Sequence edits to a nanobody designed against a Streptomyces helicase

A tyrosine in a loop near the end of the target chain is the most distinctive residue of this site, meeting all three complementarity-determining regions (CDRs) of the starting nanobody. The target is a DEAD/DEAH box helicase family protein from Streptomyces. All structures and binding outcomes here are computed predictions, not measurements.

Target sequence: MAVKLRDHQIEAVDAIVRGFDIPPGGIPFNGLRGQVHAACGTGKTIIAAASAKRLVPKGRILVLVPTLDLLAQTVKAWHDAGHKGPAVAVCSLQDDPELWNLKVRSTTNPVQLALWHGTGPVTIYATYASLPVLAEAFEGAYGQKLDPVDLACVDEAHRTSGSMGKAWADIHDQTVIPAYRRLYLTATPR

Starting binder: QVQLVESGGGLVQAGGSLRLSCGASGTTNSFDIMGWYRQASGKQRELVASIFGRYSTYYADSVKGRFTISRDNAKNTVYLQMNSLKPEDTAVYYCKATQFKRRGYNEYWGQGTQVTVSS

Predicted complex (target, then binder):
Amino acid sequence: MAVKLRDHQIEAVDAIVRGFDIPPGGIPFNGLRGQVHAACGTGKTIIAAASAKRLVPKGRILVLVPTLDLLAQTVKAWHDAGHKGPAVAVCSLQDDPELWNLKVRSTTNPVQLALWHGTGPVTIYATYASLPVLAEAFEGAYGQKLDPVDLACVDEAHRTSGSMGKAWADIHDQTVIPAYRRLYLTATPR
Amino acid sequence: QVQLVESGGGLVQAGGSLRLSCGASGTTNSFDIMGWYRQASGKQRELVASIFGRYSTYYADSVKGRFTISRDNAKNTVYLQMNSLKPEDTAVYYCKATQFKRRGYNEYWGQGTQVTVSS
Repeated sequence: MAVKLRDHQIEAVDAIVRGFDIPPGGIPFNGLRGQVHAACGTGKTIIAAASAKRLVPKGRILVLVPTLDLLAQTVKAWHDAGHKGPAVAVCSLQDDPELWNLKVRSTTNPVQLALWHGTGPVTIYATYASLPVLAEAFEGAYGQKLDPVDLACVDEAHRTSGSMGKAWADIHDQTVIPAYRRLYLTATPR
Repeated sequence: QVQLVESGGGLVQAGGSLRLSCGASGTTNSFDIMGWYRQASGKQRELVASIFGRYSTYYADSVKGRFTISRDNAKNTVYLQMNSLKPEDTAVYYCKATQFKRRGYNEYWGQGTQVTVSS
């Protein structure tokens, strides 16, 4: 682990991990769901990345962000927090120097995504706008299918409600984005 | 059409080991969630261990460190290695498998295999 957590961040990660304890009846079809409400500047991204390492030490992670600017920042932040295994960006960015330096390929082709990362360990970084690409990849075509993820992290989740919430409702739909665990990250006002 | 068949149960002395297997027939598709449940006489069925996808596992506190769940995707089979068995592990063990579908999911149960642990 490359980044040292502060005490409140350690407590938050511990609480998140406990919140994903599997109940006696097993994992429900819609998966386990948890929320983090964090004030701006408290290290929400590092808390999410550290929680993901604990919950999925090996496996498949989807990180959803609302914008291209935030995606690039998130890829770097998660990499610095220790997510240095295979990774891919699902977005319209092409030849982004930061992604290239981190050896993170990008694609908007759902068949290519499923061919590259159908079953193995991976961190998938995607914008909300890329939901149709993700949905098609999970549905599968030409014998290529993206397996469910072990954890989906939805950053800036407050943006999936209100007037924009209908456009991004598929983020929450297990039949569209199948995940065994979902972690929603929201910023709370002070 | 899809059938799950458990095997490997039996009588074993306390401290012994058993390996349960659960094979699927009637499909070549992999399952998204596979798991083992047990039901002791007069008790409710309880989750013992589960494996979801390829990488995530769960164990009940009563079996952590003693039981190991694994799967063989090529054979569409899930296993439960049970070590350091105790009389309280005596139960009928059931295999469960869940397959995600576009509109919901299918759930399948095996018929069960008896495990009896004598002191």

Numbering is sequential along each chain and follows no antibody scheme. Initially, target Tyr180 lies against binder Ile33, Phe52 and Phe100 and hydrogen-bonds to the binder backbone at Asp32 and Gly53. Each binder mutant is compared with the parent sequence, meaning the best design so far.

Ser30→Arg + Phe100→Tyr leaves the predicted hold on the target neither tighter nor looser. In CDR1, Arg30 forms a salt bridge with target Asp147, where serine had no steady partner. In CDR3, Tyr100 keeps the ring's packing and adds hydrogen bonds to target Gln174 and the Phe29 backbone. However, binder Arg54 loses its own bridge to Asp147, and binder Tyr55 its bond to the target Thr119 backbone, so gains and losses may cancel. The parent sequence stays.

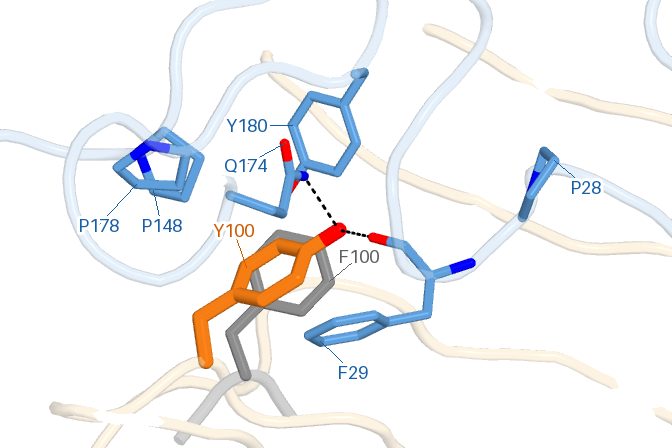
Phe100→Tyr, with the old side chain gray, the new one orange and target residues, including Phe29, Gln174 and Tyr180, blue. Each close-up shows one of several predicted models, with close polar atoms joined by dashes; the description keeps to bonds found in a majority of the models.

With Asn29→Ile + Ser30→Arg + Phe100→Tyr, the mutant is predicted to rank above the parent sequence. Arg30 and Tyr100 make the same polar contacts as in the previous mutant, and binder Phe52 now also touches target Gly26. Only Asn29→Ile separates the two mutants, yet neither side chain at this CDR1 position steadily touches the target, so direct contacts do not explain the gain. All three edits are carried forward.

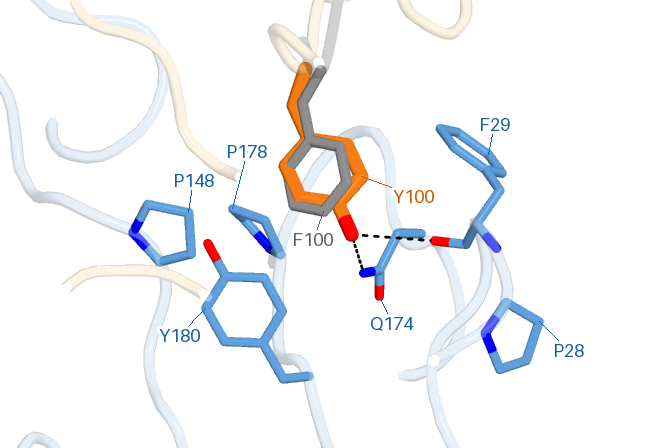
Phe100→Tyr beside target Phe29, Pro148, Gln174 and Tyr180.

The computed binding call for Asp32→Tyr + Ile33→Tyr + Thr57→Phe is a large loss. In CDR1, Tyr32 gives up aspartate's contacts with target Pro148 and Tyr180. Tyr33 still rests on that tyrosine, but binder Tyr100 loses both it and target Gln174, suggesting that the added bulk crowds this patch. CDR2 position 57 only grazes target Ile22 either way. The edits are dropped.

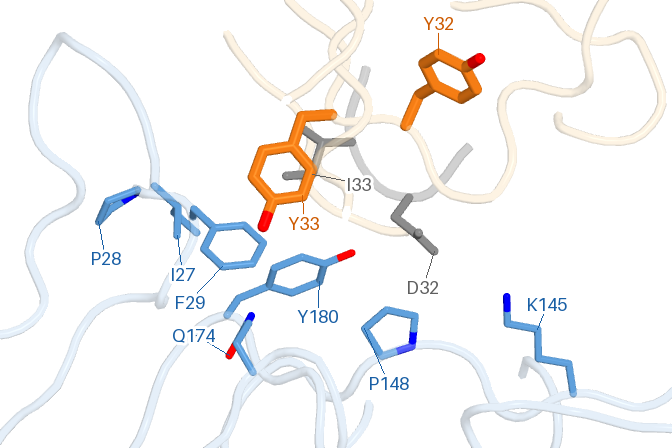
Ile33→Tyr + Asp32→Tyr near target Lys145, Pro148, Gln174 and Tyr180.

Phe52→Tyr + Thr98→Val is predicted to help binding. In CDR2, Tyr52 keeps its ring against target Ile27 and Tyr180 and adds a hydrogen bond to the Ile27 backbone, which a phenylalanine side chain cannot offer. Target Lys145 also gains a backbone hydrogen bond from binder Arg30 and a salt bridge with binder Asp32. CDR3 position 98 has no steady contact before or after, making the new hydroxyl the likelier cause, though it is not isolated. Both edits are kept.

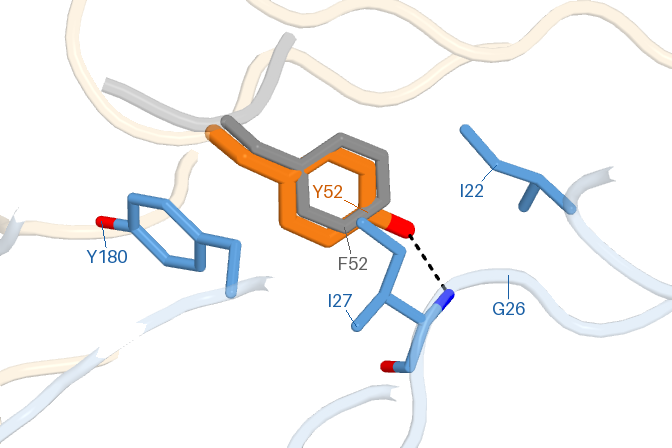
Phe52→Tyr with target Ile22, Gly26, Ile27 and Tyr180.

After Thr28→Ser + Gln99→Asn + Asn106→Asp, the modelled hold is about the same. None of these positions, the first in CDR1 and the others in CDR3, has a lasting contact with the target in either form, which plausibly explains their tolerance. The edits are not retained.

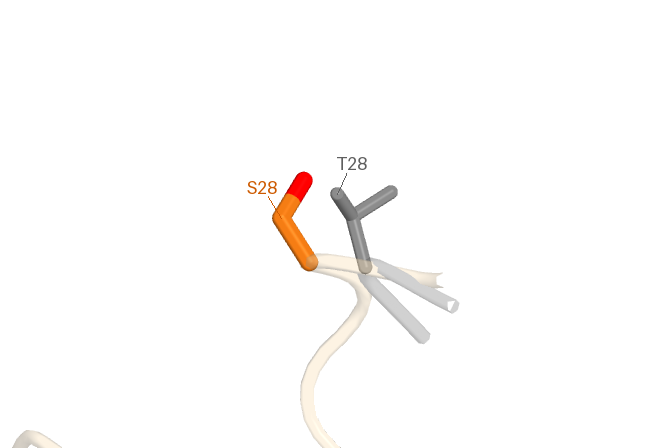
Thr28→Ser, with no target residue close enough to be drawn.

With Asp32→Tyr + Gln99→Asn, the mutant is expected to rank below the parent sequence. Binder Asp32 sat near the like charge of target Asp147, but it also paired with target Lys145, touched Pro148 and bonded through its backbone to Tyr180. Tyr32 keeps none of this, and Asn99 stays out of contact. Binder Phe31 picks up Lys145, apparently too little compensation, and the mutant is set aside.

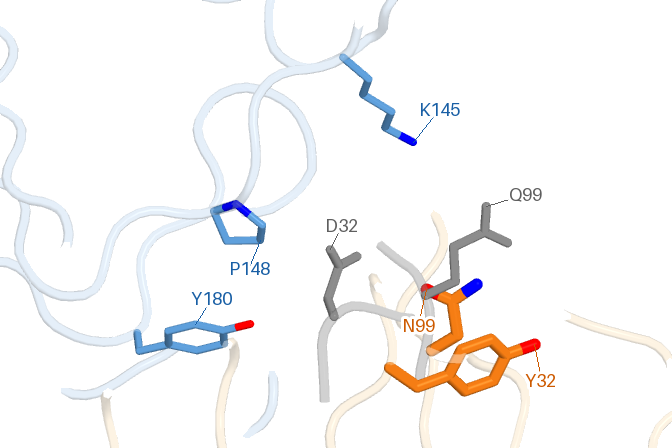
Asp32→Tyr + Gln99→Asn with target Lys145, Pro148 and Tyr180.

The predicted binding call for Asp32→Tyr + Gln99→Asn + Tyr105→Asn is a gain. The only difference from the previous mutant is Tyr105→Asn in CDR3, which removes a ring from target Phe29 and makes no steady contact itself. Tyr32 remains disengaged, but binder Lys101 gains a salt bridge with target Glu139, and binder Tyr58 meets target Pro23. The smaller residue may let CDR3 settle more favorably in this background. All three edits enter the parent sequence.

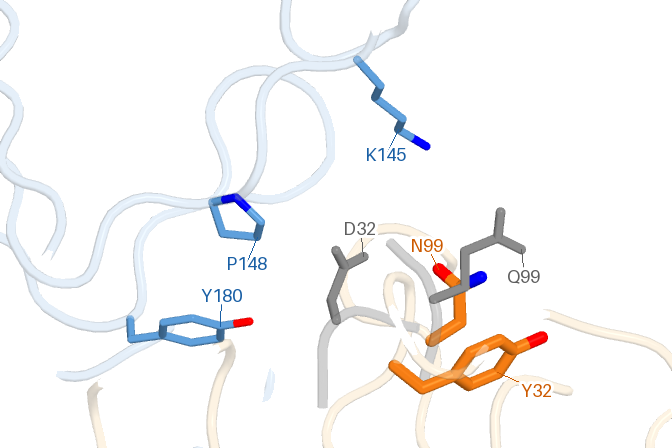
Asp32→Tyr + Gln99→Asn in this mutant, with target Lys145, Pro148 and Tyr180.

Arg30→Ser + Tyr55→Val + Arg103→Gly is predicted to hinder binding. In CDR2, Tyr55 spanned target Lys58, Gly59, Arg60, Gly120 and Pro121, whereas the smaller valine meets target Val56 and Asp150 in a shifted pose. Ser30 trades the salt bridge to target Asp147 for a hydrogen bond. In CDR3, Gly103 loses arginine's bridge to target Asp173 and its contacts with target Phe29, Asn30 and Thr175. Any of these losses could contribute, and the edits are dropped.

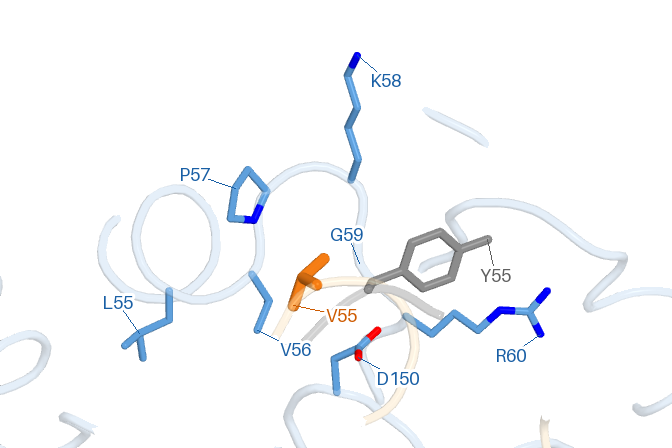
Tyr55→Val near target Val56, Lys58, Gly59, Arg60 and Asp150.

Tyr52→Phe + Gly53→Ala + Tyr55→Gly makes the predicted hold far looser. The mutant cannot be placed reliably on the target, so its contacts are unknown. The edits strip CDR2 of the hydroxyl at 52 and the ring at 55, and add a methyl group where the backbone bonded to target Tyr180, possibly crowding it. None is kept.

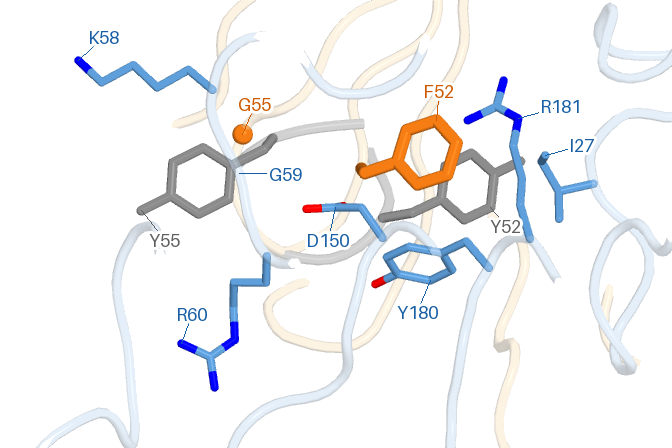
Tyr52→Phe + Tyr55→Gly with target Ile27, Lys58, Arg60 and Tyr180.

With Arg30→Ser + Tyr55→Asp + Arg103→Gly, the computed ranking falls far below the parent sequence, and again no dependable binding geometry emerges. This mutant differs from the earlier valine mutant only at position 55, so aspartate appears less suitable there. It offers little nonpolar surface and may be repelled by target Asp150. The parent sequence stands.

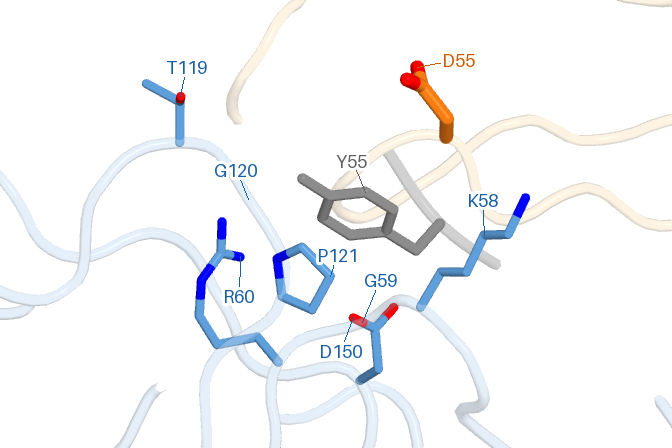
Tyr55→Asp with target Lys58, Arg60, Pro121 and Asp150.

The modelled binding call for Arg30→Ser + Tyr52→Phe + Arg103→Gly is a large loss. Binder positions 30 and 103 let go of target Asp147 and Asp173, and the pose moves. Phe52 sits among target Ile22, Ile27, Tyr180 and Arg181 without the backbone hydrogen bond. Keeping binder Tyr55 evidently cannot offset these combined changes, and the mutant is discarded.

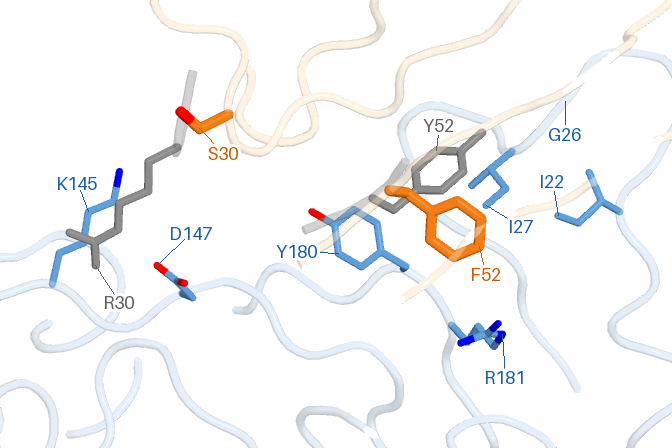
Tyr52→Phe + Arg30→Ser near target Ile27, Lys145, Asp147 and Tyr180.

Ile33→Trp + Asn99→Met is expected to hinder binding greatly. Isoleucine packed against target Tyr180, whereas the larger tryptophan only brushes it and target Ile27. Position 99 skims target Phe29 in either form, while binder Lys101 and Arg103 lose contacts with target Thr175, and the bridge to target Asp173 breaks. Extra bulk at either position may displace CDR3. Neither edit is retained.

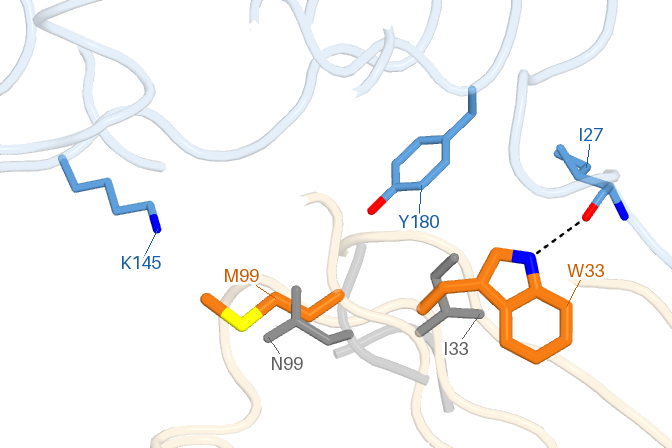
Ile33→Trp + Asn99→Met with target Ile27, Lys145 and Tyr180.

After Arg30→Lys + Tyr52→Phe + Tyr55→Phe, the computed hold is much looser. Lys30 keeps the positive charge but no longer engages target Lys145 or Asp147, suggesting that arginine's reach and hydrogen-bonding geometry matter. Phe52 again lacks the bond to target Ile27. Phe55 preserves tyrosine's packing, making it the least likely cause, although the effects are not separated. The edits are dropped.

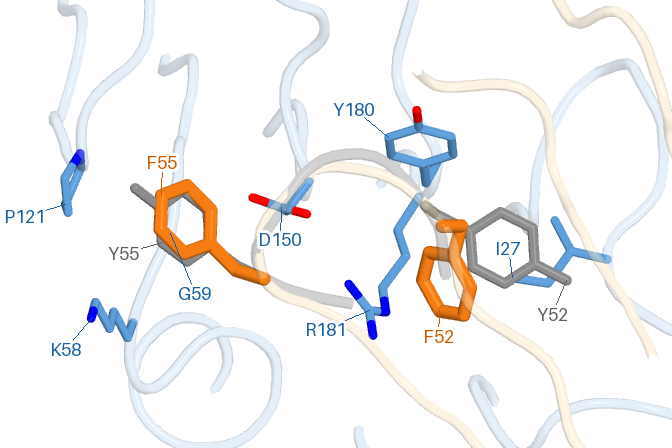
Tyr55→Phe + Tyr52→Phe near target Ile27, Lys58, Pro121 and Tyr180.

With Tyr58→His + Tyr100→Met + Arg102→Leu, the mutant is predicted to rank below the parent sequence. In CDR2, His58 keeps target Ile22 and finds a different backbone hydrogen bond, but loses packing against target Pro23 and Pro24. Met100 exchanges target Pro178 for Gln174 and Tyr180, while binder position 102 stays marginal. Binder Lys101 also loses its salt bridge, so the cost may be spread over CDR2 and CDR3. The mutant is set aside.

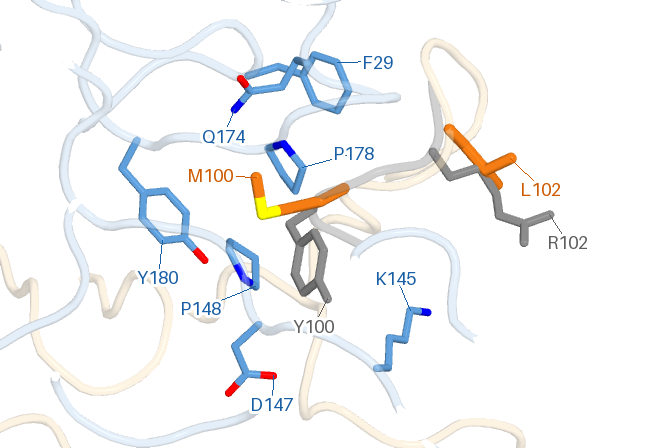
Tyr100→Met + Arg102→Leu with target Phe29, Pro148, Gln174, Pro178 and Tyr180.

The computed binding call for Tyr52→Leu + Tyr100→Arg + Lys101→Asn is a large loss. Leu52 retains nonpolar packing but lacks the hydrogen bond to target Ile27. Arg100 leaves target Pro148 and Pro178 for Phe29, Asn30, Gln174 and Thr175, and neutral Asn101 forfeits the bridge to target Glu139. The binder shifts, and its new contacts apparently fail to replace the old. The edits are not kept.

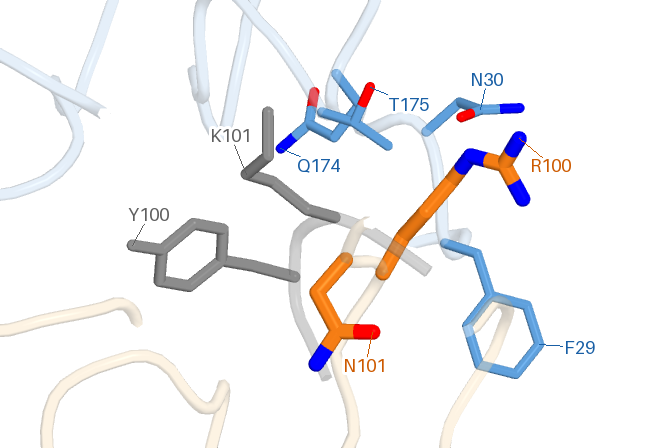
Tyr100→Arg + Lys101→Asn, with the old binder laid onto the new pose, near target Phe29, Asn30, Gln174 and Thr175.

The best design overall carries Asn29→Ile + Ser30→Arg + Asp32→Tyr + Phe52→Tyr + Thr98→Val + Gln99→Asn + Phe100→Tyr + Tyr105→Asn. Its predicted binding is far better than that of the starting binder, and its interface is modelled with confidence.

Final binder: QVQLVESGGGLVQAGGSLRLSCGASGTTIRFYIMGWYRQASGKQRELVASIYGRYSTYYADSVKGRFTISRDNAKNTVYLQMNSLKPEDTAVYYCKAVNYKRRGNNEYWGQGTQVTVSS

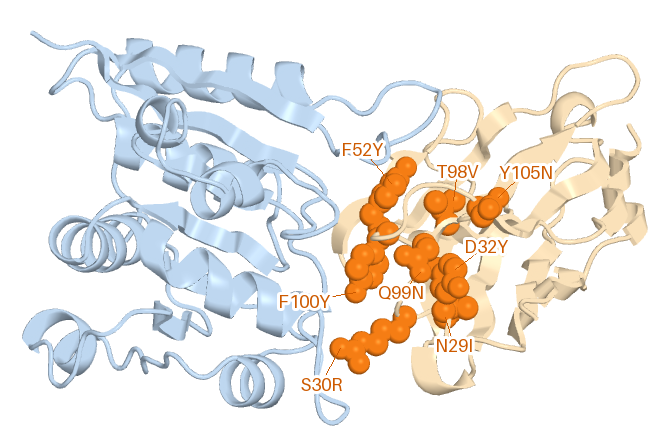
The whole final complex, with the target pale blue, the binder pale orange and side chains that differ from the start as orange spheres.

The predictions favor a binder that surrounds target Tyr180 without crowding it, using isoleucine at 33, glycine at 53 and a tyrosine at 52 that also bonds to the target Ile27 backbone. They favor aromatic rings at binder positions 55, 58 and 100 against the target's proline-containing loops, with binder Arg30, Lys101 and Arg103 pairing with target Asp147, Glu139 and Asp173, respectively. Most of these preferences are inferred from combined edits. Single differences between mutants support binder Ile29 and Asn105, although neither steadily touches the target. The predictions argue against large rings at 33, small or acidic residues at 55, loss of the hydroxyl at 52, and removal or shortening of the salt-bridging side chains.